# Mutating a minibinder against a 14-3-3 protein

The target is a eukaryotic 14-3-3 domain-containing protein: MLLFFPAEHPVMDKNELVQKAKLAEQAERYDDMAACMKSVTEQGAELSNEERNLLSVAYKNVVGARRSSWRVVSSIEQKTEGAEKKQQMAREYREKIETELRDICNDVLAFDEAIAELDTLSEESYKDSTLIMQLLRDNLTLWTSDTQGDEAEAGEGGEN

The starting design is a 64-residue minibinder: PSRRERIQRVLRIIARHVRSRGGRPFTMEDRVDTWDEVFEVVAEDDDEDNDEVFLFAIVILARL

In silico complex, binder last:
Amino acid sequence: MLLFFPAEHPVMDKNELVQKAKLAEQAERYDDMAACMKSVTEQGAELSNEERNLLSVAYKNVVGARRSSWRVVSSIEQKTEGAEKKQQMAREYREKIETELRDICNDVLAFDEAIAELDTLSEESYKDSTLIMQLLRDNLTLWTSDTQGDEAEAGEGGEN
Amino acid sequence: PSRRERIQRVLRIIARHVRSRGGRPFTMEDRVDTWDEVFEVVAEDDDEDNDEVFLFAIVILARL
Repeated sequence: MLLFFPAEHPVMDKNELVQKAKLAEQAERYDDMAACMKSVTEQGAELSNEERNLLSVAYKNVVGARRSSWRVVSSIEQKTEGAEKKQQMAREYREKIETELRDICNDVLAFDEAIAELDTLSEESYKDSTLIMQLLRDNLTLWTSDTQGDEAEAGEGGEN
Repeated sequence: PSRRERIQRVLRIIARHVRSRGGRPFTMEDRVDTWDEVFEVVAEDDDEDNDEVFLFAIVILARL
């Protein structure tokens, strides 16, 4: 049903999103850049070469920044052994960064294209691609079965 | 080196890290270690297409 809502919404077309992504890149605002290009992918059309490059630049930078922060905080955590409060603060901050990484990476909508790339690899890569593909498909199945407020069991029963 | 060859090289790196875990789940540290190695290898080529190859690694490792 196309007109279910009287809905209002600022609709930004793809050309506007791409131009905003380019501005964000020049301003070194890569979180904004990634959001723009995520919106472009969500419009469903196959990406042009330019759009694919912008998406790649954006996600390389946003993941890279969190990875760099993770290394710094993880190093501090290791160096503060014996200082219980300081080490706990570093651990909690590292865990916050890990949550950001998971959220950023789960938003990436190029997964189907990566799967297709794995399928086209030559026999030299066959063992590696088969290993990776199986793991990805197993994990994807868990994700799709869990999109609806899953009943993660609250009872953390004792284990043996 | 073509884009395909770079993807194959990245895949080899990822598979090596997967196999070295002996079947245990991939942790965030495993992902960061693998991303570091991929970034180093890909950056050596100094090519415009490196960002797309790195995106492939990000997408794959995030879901392992």

The site is mostly helical. The binder's first helix lies against target residues from Glu117 to Leu135, its second near Arg67, Trp70 and Arg71, and its third across Ser56, Tyr59, Lys60 and Val108. All structures and binding outcomes here come from computation, not measurement.

Each step mutates the best design so far, which we call the template. Mutated residues always belong to the binder, and the partners they contact belong to the target.

## Step 1: tryptophan 35 to leucine, leucine 55 to phenylalanine

Trp35, in helix 2, rests on target Val63, Arg67, Leu101 and Cys105. Binder Leu55, in helix 3, meets the target's own Leu55, Ser56 and Tyr59.

Predicted binding is about the same, so the template stays. Phe55 adds Val108, while Leu35 only grazes the target. A gain at one position may cancel a loss at the other.

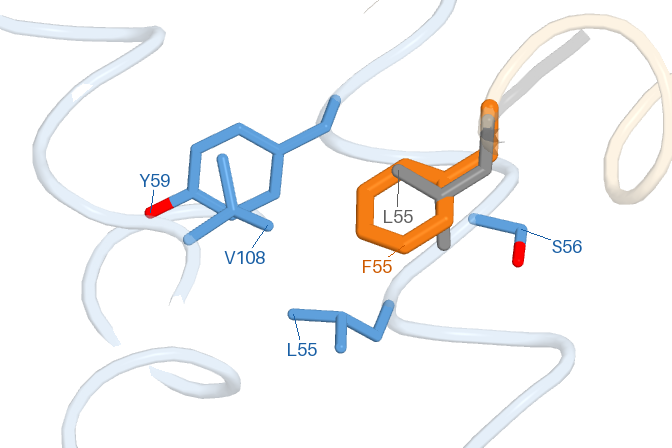
Leucine 55 to phenylalanine, with the old side chain gray, the new one orange, and target Leu55, Ser56, Tyr59 and Val108 blue. Each close-up shows one of several predicted models, with close polar atoms joined by dashes; the text counts only contacts that most of the models share.

## Step 2: phenylalanine 56 to valine, isoleucine 58 to glutamate

Both sit in helix 3, Phe56 against target Ala114, Glu117 and Leu118, and Ile58 against Val63.

The variant is predicted to bind far worse and cannot be placed reliably on the target. Shrinking one hydrophobic side chain and charging another plausibly undermines this helix's packing.

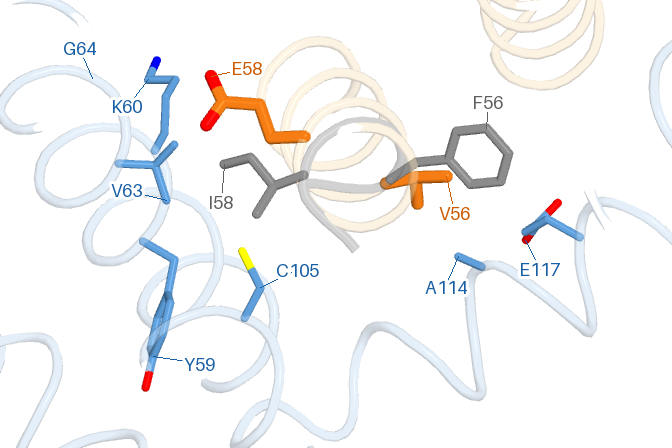
Phenylalanine 56 to valine and isoleucine 58 to glutamate, with target Val63, Ala114 and Glu117.

## Step 3: methionine 28 to leucine, leucine 55 to valine

Met28, in helix 2, reaches target Trp70, Glu98, Leu101 and Arg102. Binder Leu55 occupies the patch around Tyr59.

This pair underperforms in silico. Leu28 keeps only Glu98, and Val55 only Ser56, suggesting that the shorter, branched side chains lack the necessary reach.

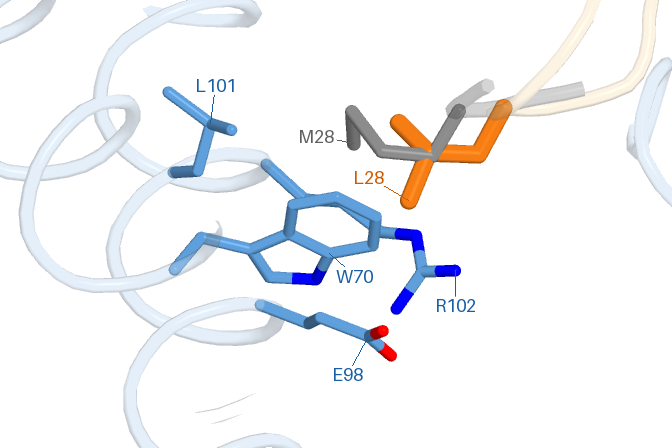
Methionine 28 to leucine, with target Trp70, Glu98, Leu101 and Arg102.

## Step 4: glutamate 52 to aspartate, arginine 63 to leucine

In helix 3, Glu52 leans on target Arg52. Arg63 touches Phe111 and hydrogen-bonds to the backbone of Val108.

The result is a predicted loss. Asp52 hardly reaches the target. Leu63 touches Phe111 and Leu136 and keeps a backbone bond to Asn139, but its side chain cannot hydrogen-bond. Either mutation could be responsible.

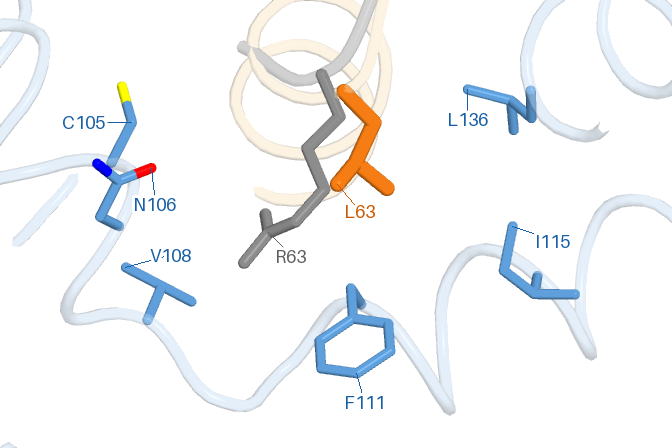
Arginine 63 to leucine, with target Val108, Phe111 and Leu136.

## Step 5: glutamine 8 to leucine, phenylalanine 54 to glutamine

Gln8, in helix 1, touches target Leu121, and Phe54, in helix 3, lies against Lys60.

Computed binding hardly moves, and neither mutation is kept. Leu8 adds Glu124, while Gln54 still meets Lys60, a contact that may not need an aromatic ring.

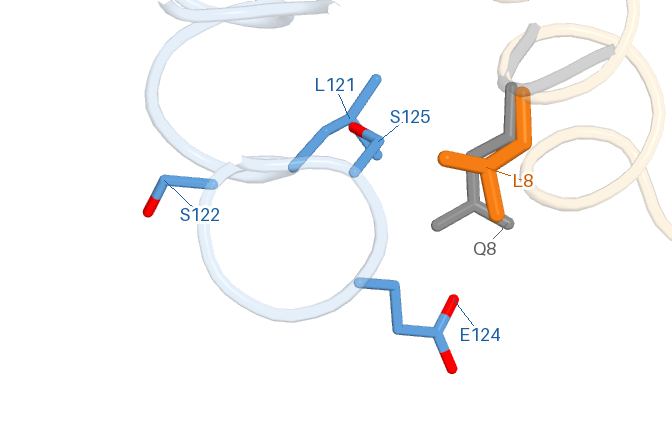
Glutamine 8 to leucine, with target Leu121 and Glu124.

## Step 6: glutamine 8 to arginine, tryptophan 35 to leucine, leucine 64 to glutamine

Gln8 touches target Leu121, and Trp35 spans Val63, Arg67, Leu101 and Cys105. The terminal Leu64 nestles against Ile132, Leu135 and Leu136.

The combination is computed to be unfavorable, with a placement too uncertain to read contacts from. Losing the large ring and putting a polar amide on a hydrophobic patch are both plausible costs.

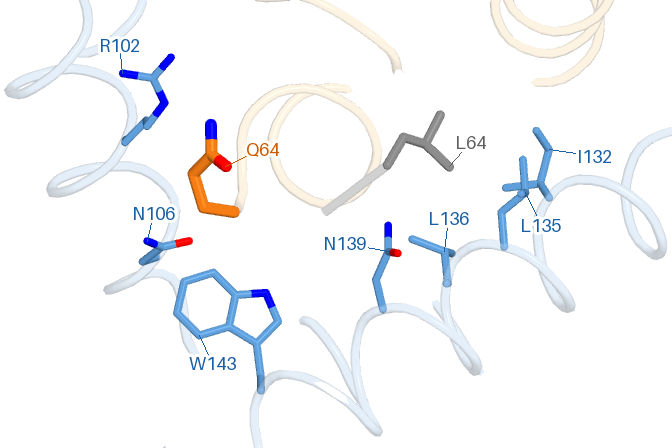
Leucine 64 to glutamine, laid onto the template's pose, with target Ile132, Leu135 and Leu136.

## Step 7: aspartate 36 to histidine, glutamate 48 to alanine

Asp36, in helix 2, forms salt bridges with target Arg67 and Arg71. Glu48, in a loop, just brushes Asn53.

This design is predicted to bind worse. His36 touches Arg71 but makes neither bridge, and Ala48 has no lasting partner. The missing charge beside the arginines seems the likelier cause.

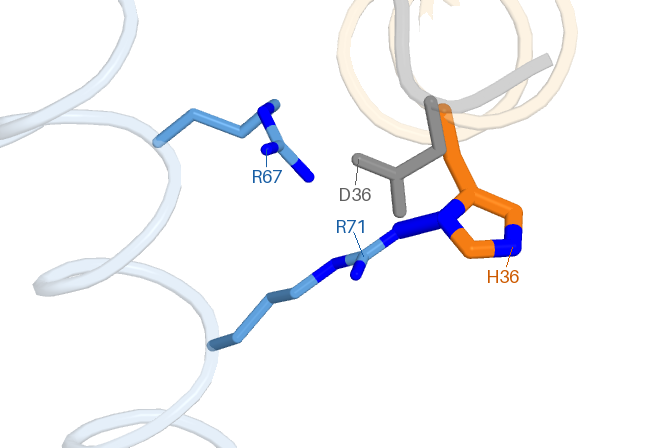
Aspartate 36 to histidine, with target Arg67 and Arg71.

## Step 8: arginine 4 to glutamate, leucine 64 to tyrosine

Arg4, in helix 1, touches target Leu121 and hydrogen-bonds to the Thr120 backbone. Leu64 covers Ile132, Leu135 and Leu136.

We get a predicted loss. Glu4 sits near the like-charged Glu124, and Tyr64 touches only Asn139. Repulsion and lost hydrophobic packing probably both contribute.

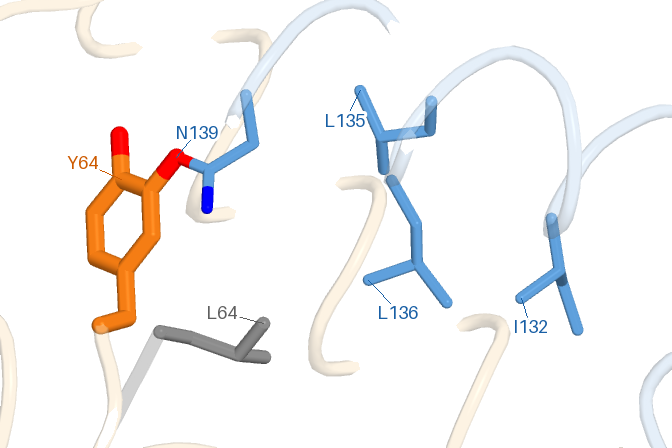
Leucine 64 to tyrosine, with target Ile132, Leu135, Leu136 and Asn139.

## Step 9: arginine 12 to tyrosine, arginine 63 to leucine

Arg12, in helix 1, skims target Asp128, while Arg63 bonds to the Val108 backbone.

The variant underperforms the template in silico. Tyr12 remains marginal, and Leu63 again trades that hydrogen bond for contact with Leu136. Together with step 4, this points toward position 63, although that mutation is never made alone.

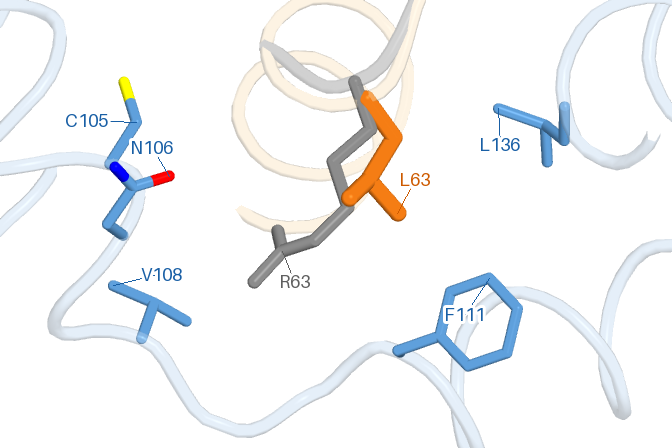
Arginine 63 to leucine, with target Cys105, Val108, Phe111 and Leu136.

## Step 10: glutamate 29 to arginine, threonine 34 to valine

In helix 2, Glu29 rests on target Trp70, and Thr34 has no steady partner.

The pair is predicted to bind better and becomes the template. Arg29 still touches Trp70, though near the like-charged Arg94, and Val34 stays off the interface. These contacts do not explain the gain. Elsewhere the packing rearranges, with binder Phe39 picking up target Lys60.

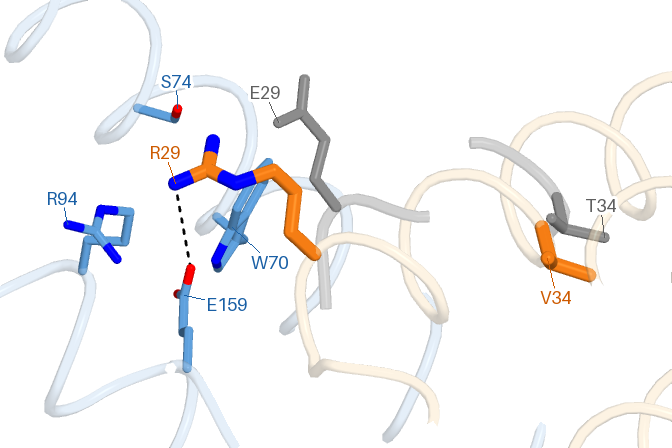
Glutamate 29 to arginine and threonine 34 to valine, with target Trp70, Ser74 and Arg94.

## Step 11: alanine 15 to tyrosine, phenylalanine 54 to aspartate

Ala15, in helix 1, faces target Asp128. Phe54 now touches both Lys60 and Val63.

In silico this is roughly a tie, and the template stands. Tyr15 adds Leu131 and Ile132, and Asp54 bridges to Lys60, but binder Arg19 loses its bridge to Asp128. The new contacts may simply replace old ones.

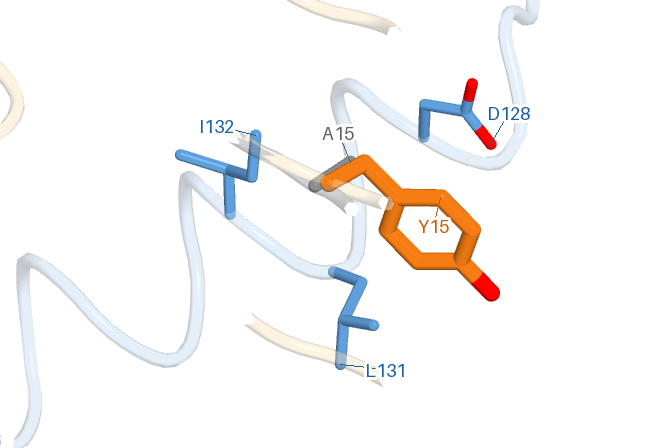
Alanine 15 to tyrosine, with target Asp128, Leu131 and Ile132.

## Step 12: aspartate 51 to alanine, leucine 55 to phenylalanine

Asp51, in helix 3, touches target Ser56 and Val57 and bridges to Lys60. Binder Leu55 currently meets target Leu55, Ser56 and Phe111.

The change is computed to be favorable, and both mutations carry forward. Ala51 gives up the bridge, while Phe55 adds Tyr59 and Val108. The ring probably fills this patch better, which fits our reading of step 1, though Ala51 may also help.

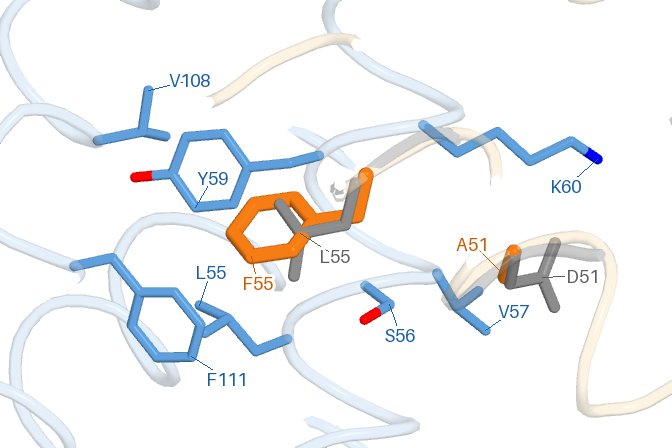
Aspartate 51 to alanine and leucine 55 to phenylalanine, with target Ser56, Tyr59, Lys60, Val108 and Phe111.

## Step 13: glutamate 52 to aspartate, phenylalanine 55 to isoleucine

Glu52 bridges to target Arg52 and touches Asn53 and Ser56. Phe55 covers target Leu55, Ser56, Tyr59, Val108 and Phe111.

A large predicted loss follows. Asp52 keeps just the bridge, and Ile55 just target Leu55. As with valine, a smaller, beta-branched side chain seems to leave this patch underfilled.

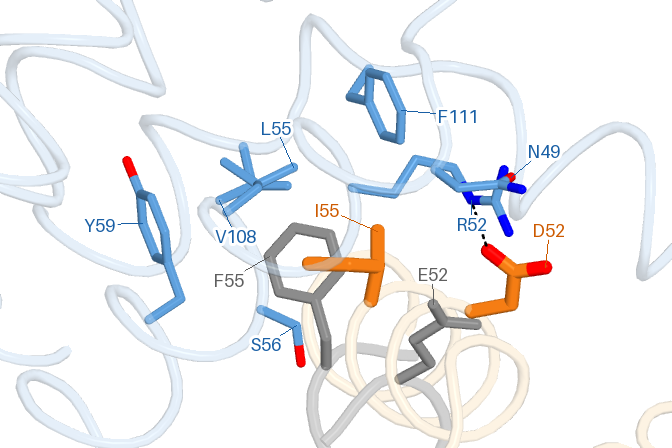
Glutamate 52 to aspartate and phenylalanine 55 to isoleucine, with target Arg52, Leu55, Tyr59 and Phe111.

## Step 14: isoleucine 7 to histidine, glutamine 8 to leucine, glutamate 52 to asparagine

In helix 1, Ile7 now only grazes target Glu117 and Leu121, and Gln8 brushes Ser125. Glu52 pairs with Arg52.

Predicted binding stays about level, so nothing is adopted. His7 settles on Glu117 and Leu121, Leu8 on Leu121 and Glu124, and Asn52 hydrogen-bonds to Asn53 and Ser56. Losing the salt bridges of binder Glu52 and Arg3 may offset these additions.

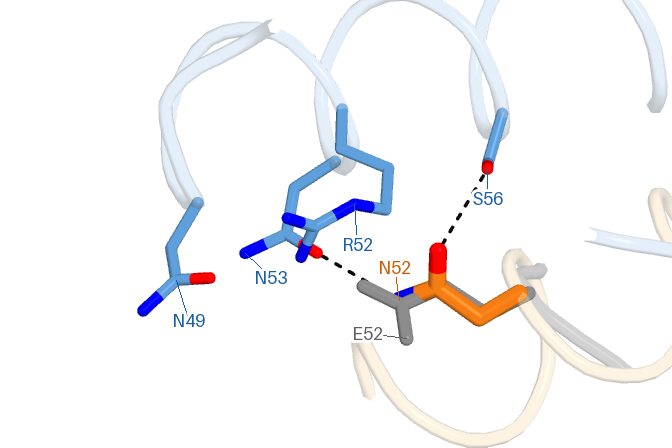
Glutamate 52 to asparagine, with target Arg52, Asn53 and Ser56.

## Step 15: valine 32 to isoleucine, phenylalanine 39 to glutamate, valine 41 to tyrosine

Along helix 2, Val32 touches target Trp70, Phe39 lies on Arg67, and Val41 has no regular partner.

This trio outperforms the template in silico and replaces it. Ile32 adds Arg67 and Leu101, Glu39 forms a salt bridge with Arg67, and Tyr41 stays off the interface. Fuller packing and a complementary charge are likely reasons, but their shares cannot be separated.

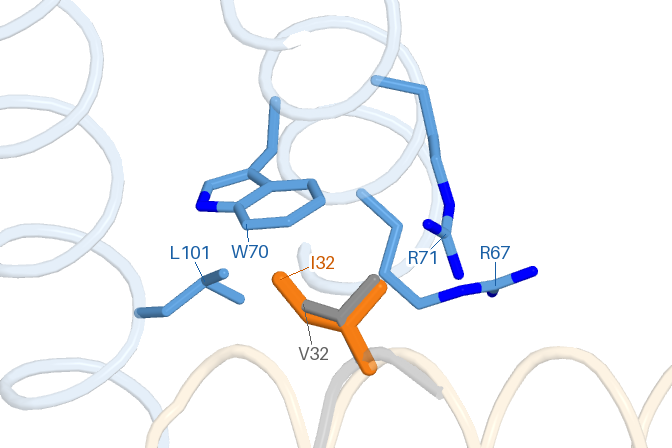
Valine 32 to isoleucine, with target Arg67, Trp70 and Leu101.

## Step 16: arginine 3 to methionine, glutamine 8 to arginine, phenylalanine 55 to histidine

Arg3, in helix 1, bridges to target Glu117. Gln8 skims Leu121 and Tyr126, and Phe55 reaches from Tyr59 across to Val108 and Phe111.

The variant is computed to be strongly unfavorable. Arg8 gains a bridge to Glu124, but Met3 loses steady contact. His55 hydrogen-bonds to Ser56 yet lets go of Val108 and Phe111. The new polar contacts apparently cannot replace the lost packing and bridge.

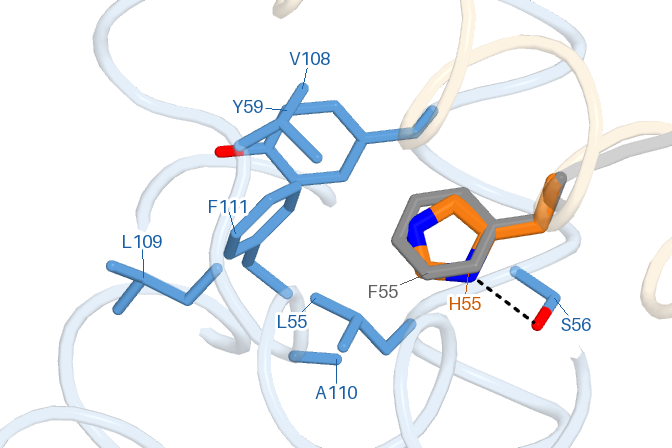
Phenylalanine 55 to histidine, with target Ser56, Tyr59, Val108 and Phe111.

## Step 17: tryptophan 35 to lysine, valine 59 to histidine

Trp35 lies on target Val63, Arg67 and Cys105. Val59, in helix 3, fits against Val108 and Ala114.

This pair underperforms by a wide margin in silico. Lys35 retains only Arg67, while His59 moves to Cys105 and Ala110, bonding to the Cys105 backbone. Both surfaces are largely nonpolar and probably suit hydrophobic side chains better.

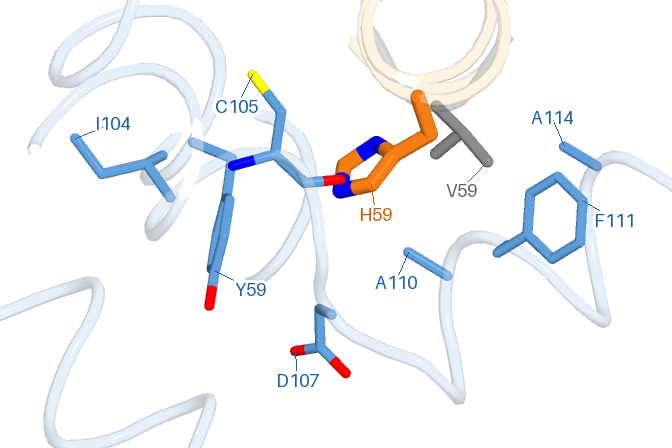
Valine 59 to histidine, with target Cys105, Ala110 and Ala114.

## Step 18: alanine 51 to proline, phenylalanine 54 to leucine, isoleucine 60 to lysine

In helix 3, Ala51 meets target Ser56 and Val57, and Phe54 meets Lys60. Ile60 lightly touches Ile115, Leu118, Ile132 and Leu136.

The design is predicted to bind worse. Pro51 and Leu54 both touch target Lys60, the binder's new Lys60 bridges to Asp119, and the whole binder shifts, losing the bridges of its Arg3 and Arg4. Adding a charge among hydrophobic neighbors may drive that movement, though proline could also alter the helix.

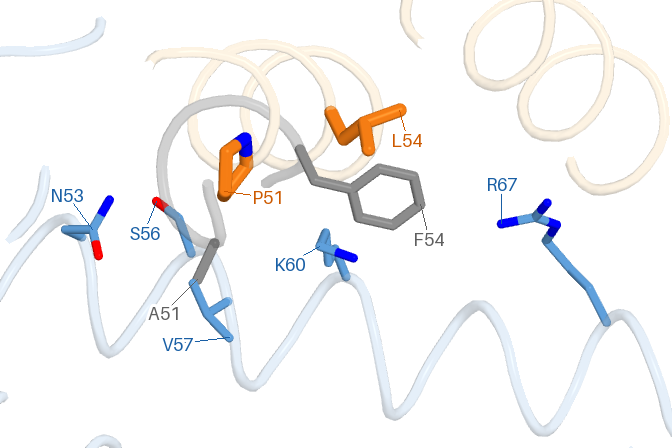
Alanine 51 to proline and phenylalanine 54 to leucine, with target Ser56, Val57 and Lys60.

## Step 19: phenylalanine 54 to arginine, alanine 62 to valine

Phe54 rests on target Lys60, and Ala62, late in helix 3, on Cys105.

The predicted loss is large. Both contacts persist, but Arg54 brings a positive charge beside Lys60. Repulsion is plausible, since variants with glutamine or aspartate there hold level. Val62 may also crowd Cys105.

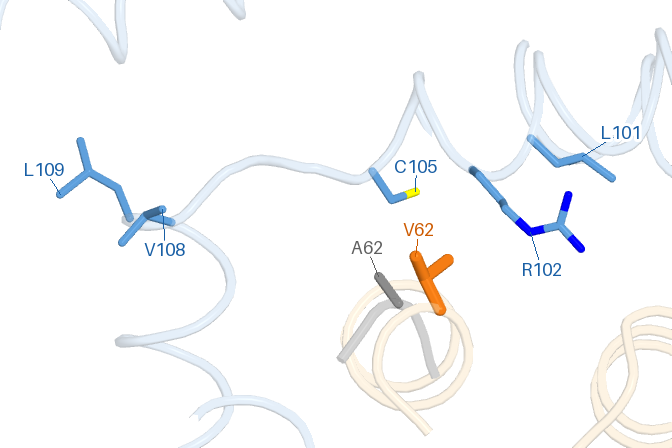
Alanine 62 to valine, with target Cys105, Val108 and Leu109.

## The final design and what this target wants

The best design comes from step 15: PSRRERIQRVLRIIARHVRSRGGRPFTMRDRIDVWDEVEEYVAEDDDEDNAEVFFFAIVILARL

It carries glutamate 29 to arginine, valine 32 to isoleucine, threonine 34 to valine, phenylalanine 39 to glutamate, valine 41 to tyrosine, aspartate 51 to alanine and leucine 55 to phenylalanine. It is predicted to bind far better than the starting design, with a confidently modelled interface.

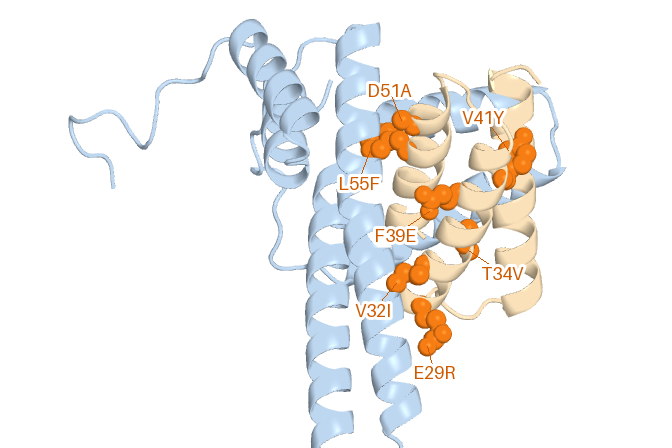
The final complex, with the target pale blue, the binder pale orange, and side chains that differ from the start as orange spheres.

Because the mutations come in groups, lessons about single positions remain inferences. The predictions favor a hydrophobic center on the binder: Phe55 reaching target Tyr59, Val108 and Phe111, supported by Met28, Ile32, Trp35, Phe56, Ile58, Val59 and Leu64, with a small Ala62.

Around that center, they favor acids at binder positions 36 and 39, facing the target's Arg67 and Arg71 patch. They also favor arginines at 3, 4 and 63, which in the final model pair with target Glu117, Glu124 and Asp112, respectively.

They argue against smaller side chains at binder position 55, polar replacements on the hydrophobic patches, an acid near target Glu124 and a base beside target Lys60. An added salt bridge or hydrogen bond seldom brings a predicted gain when existing contacts are given up along with it.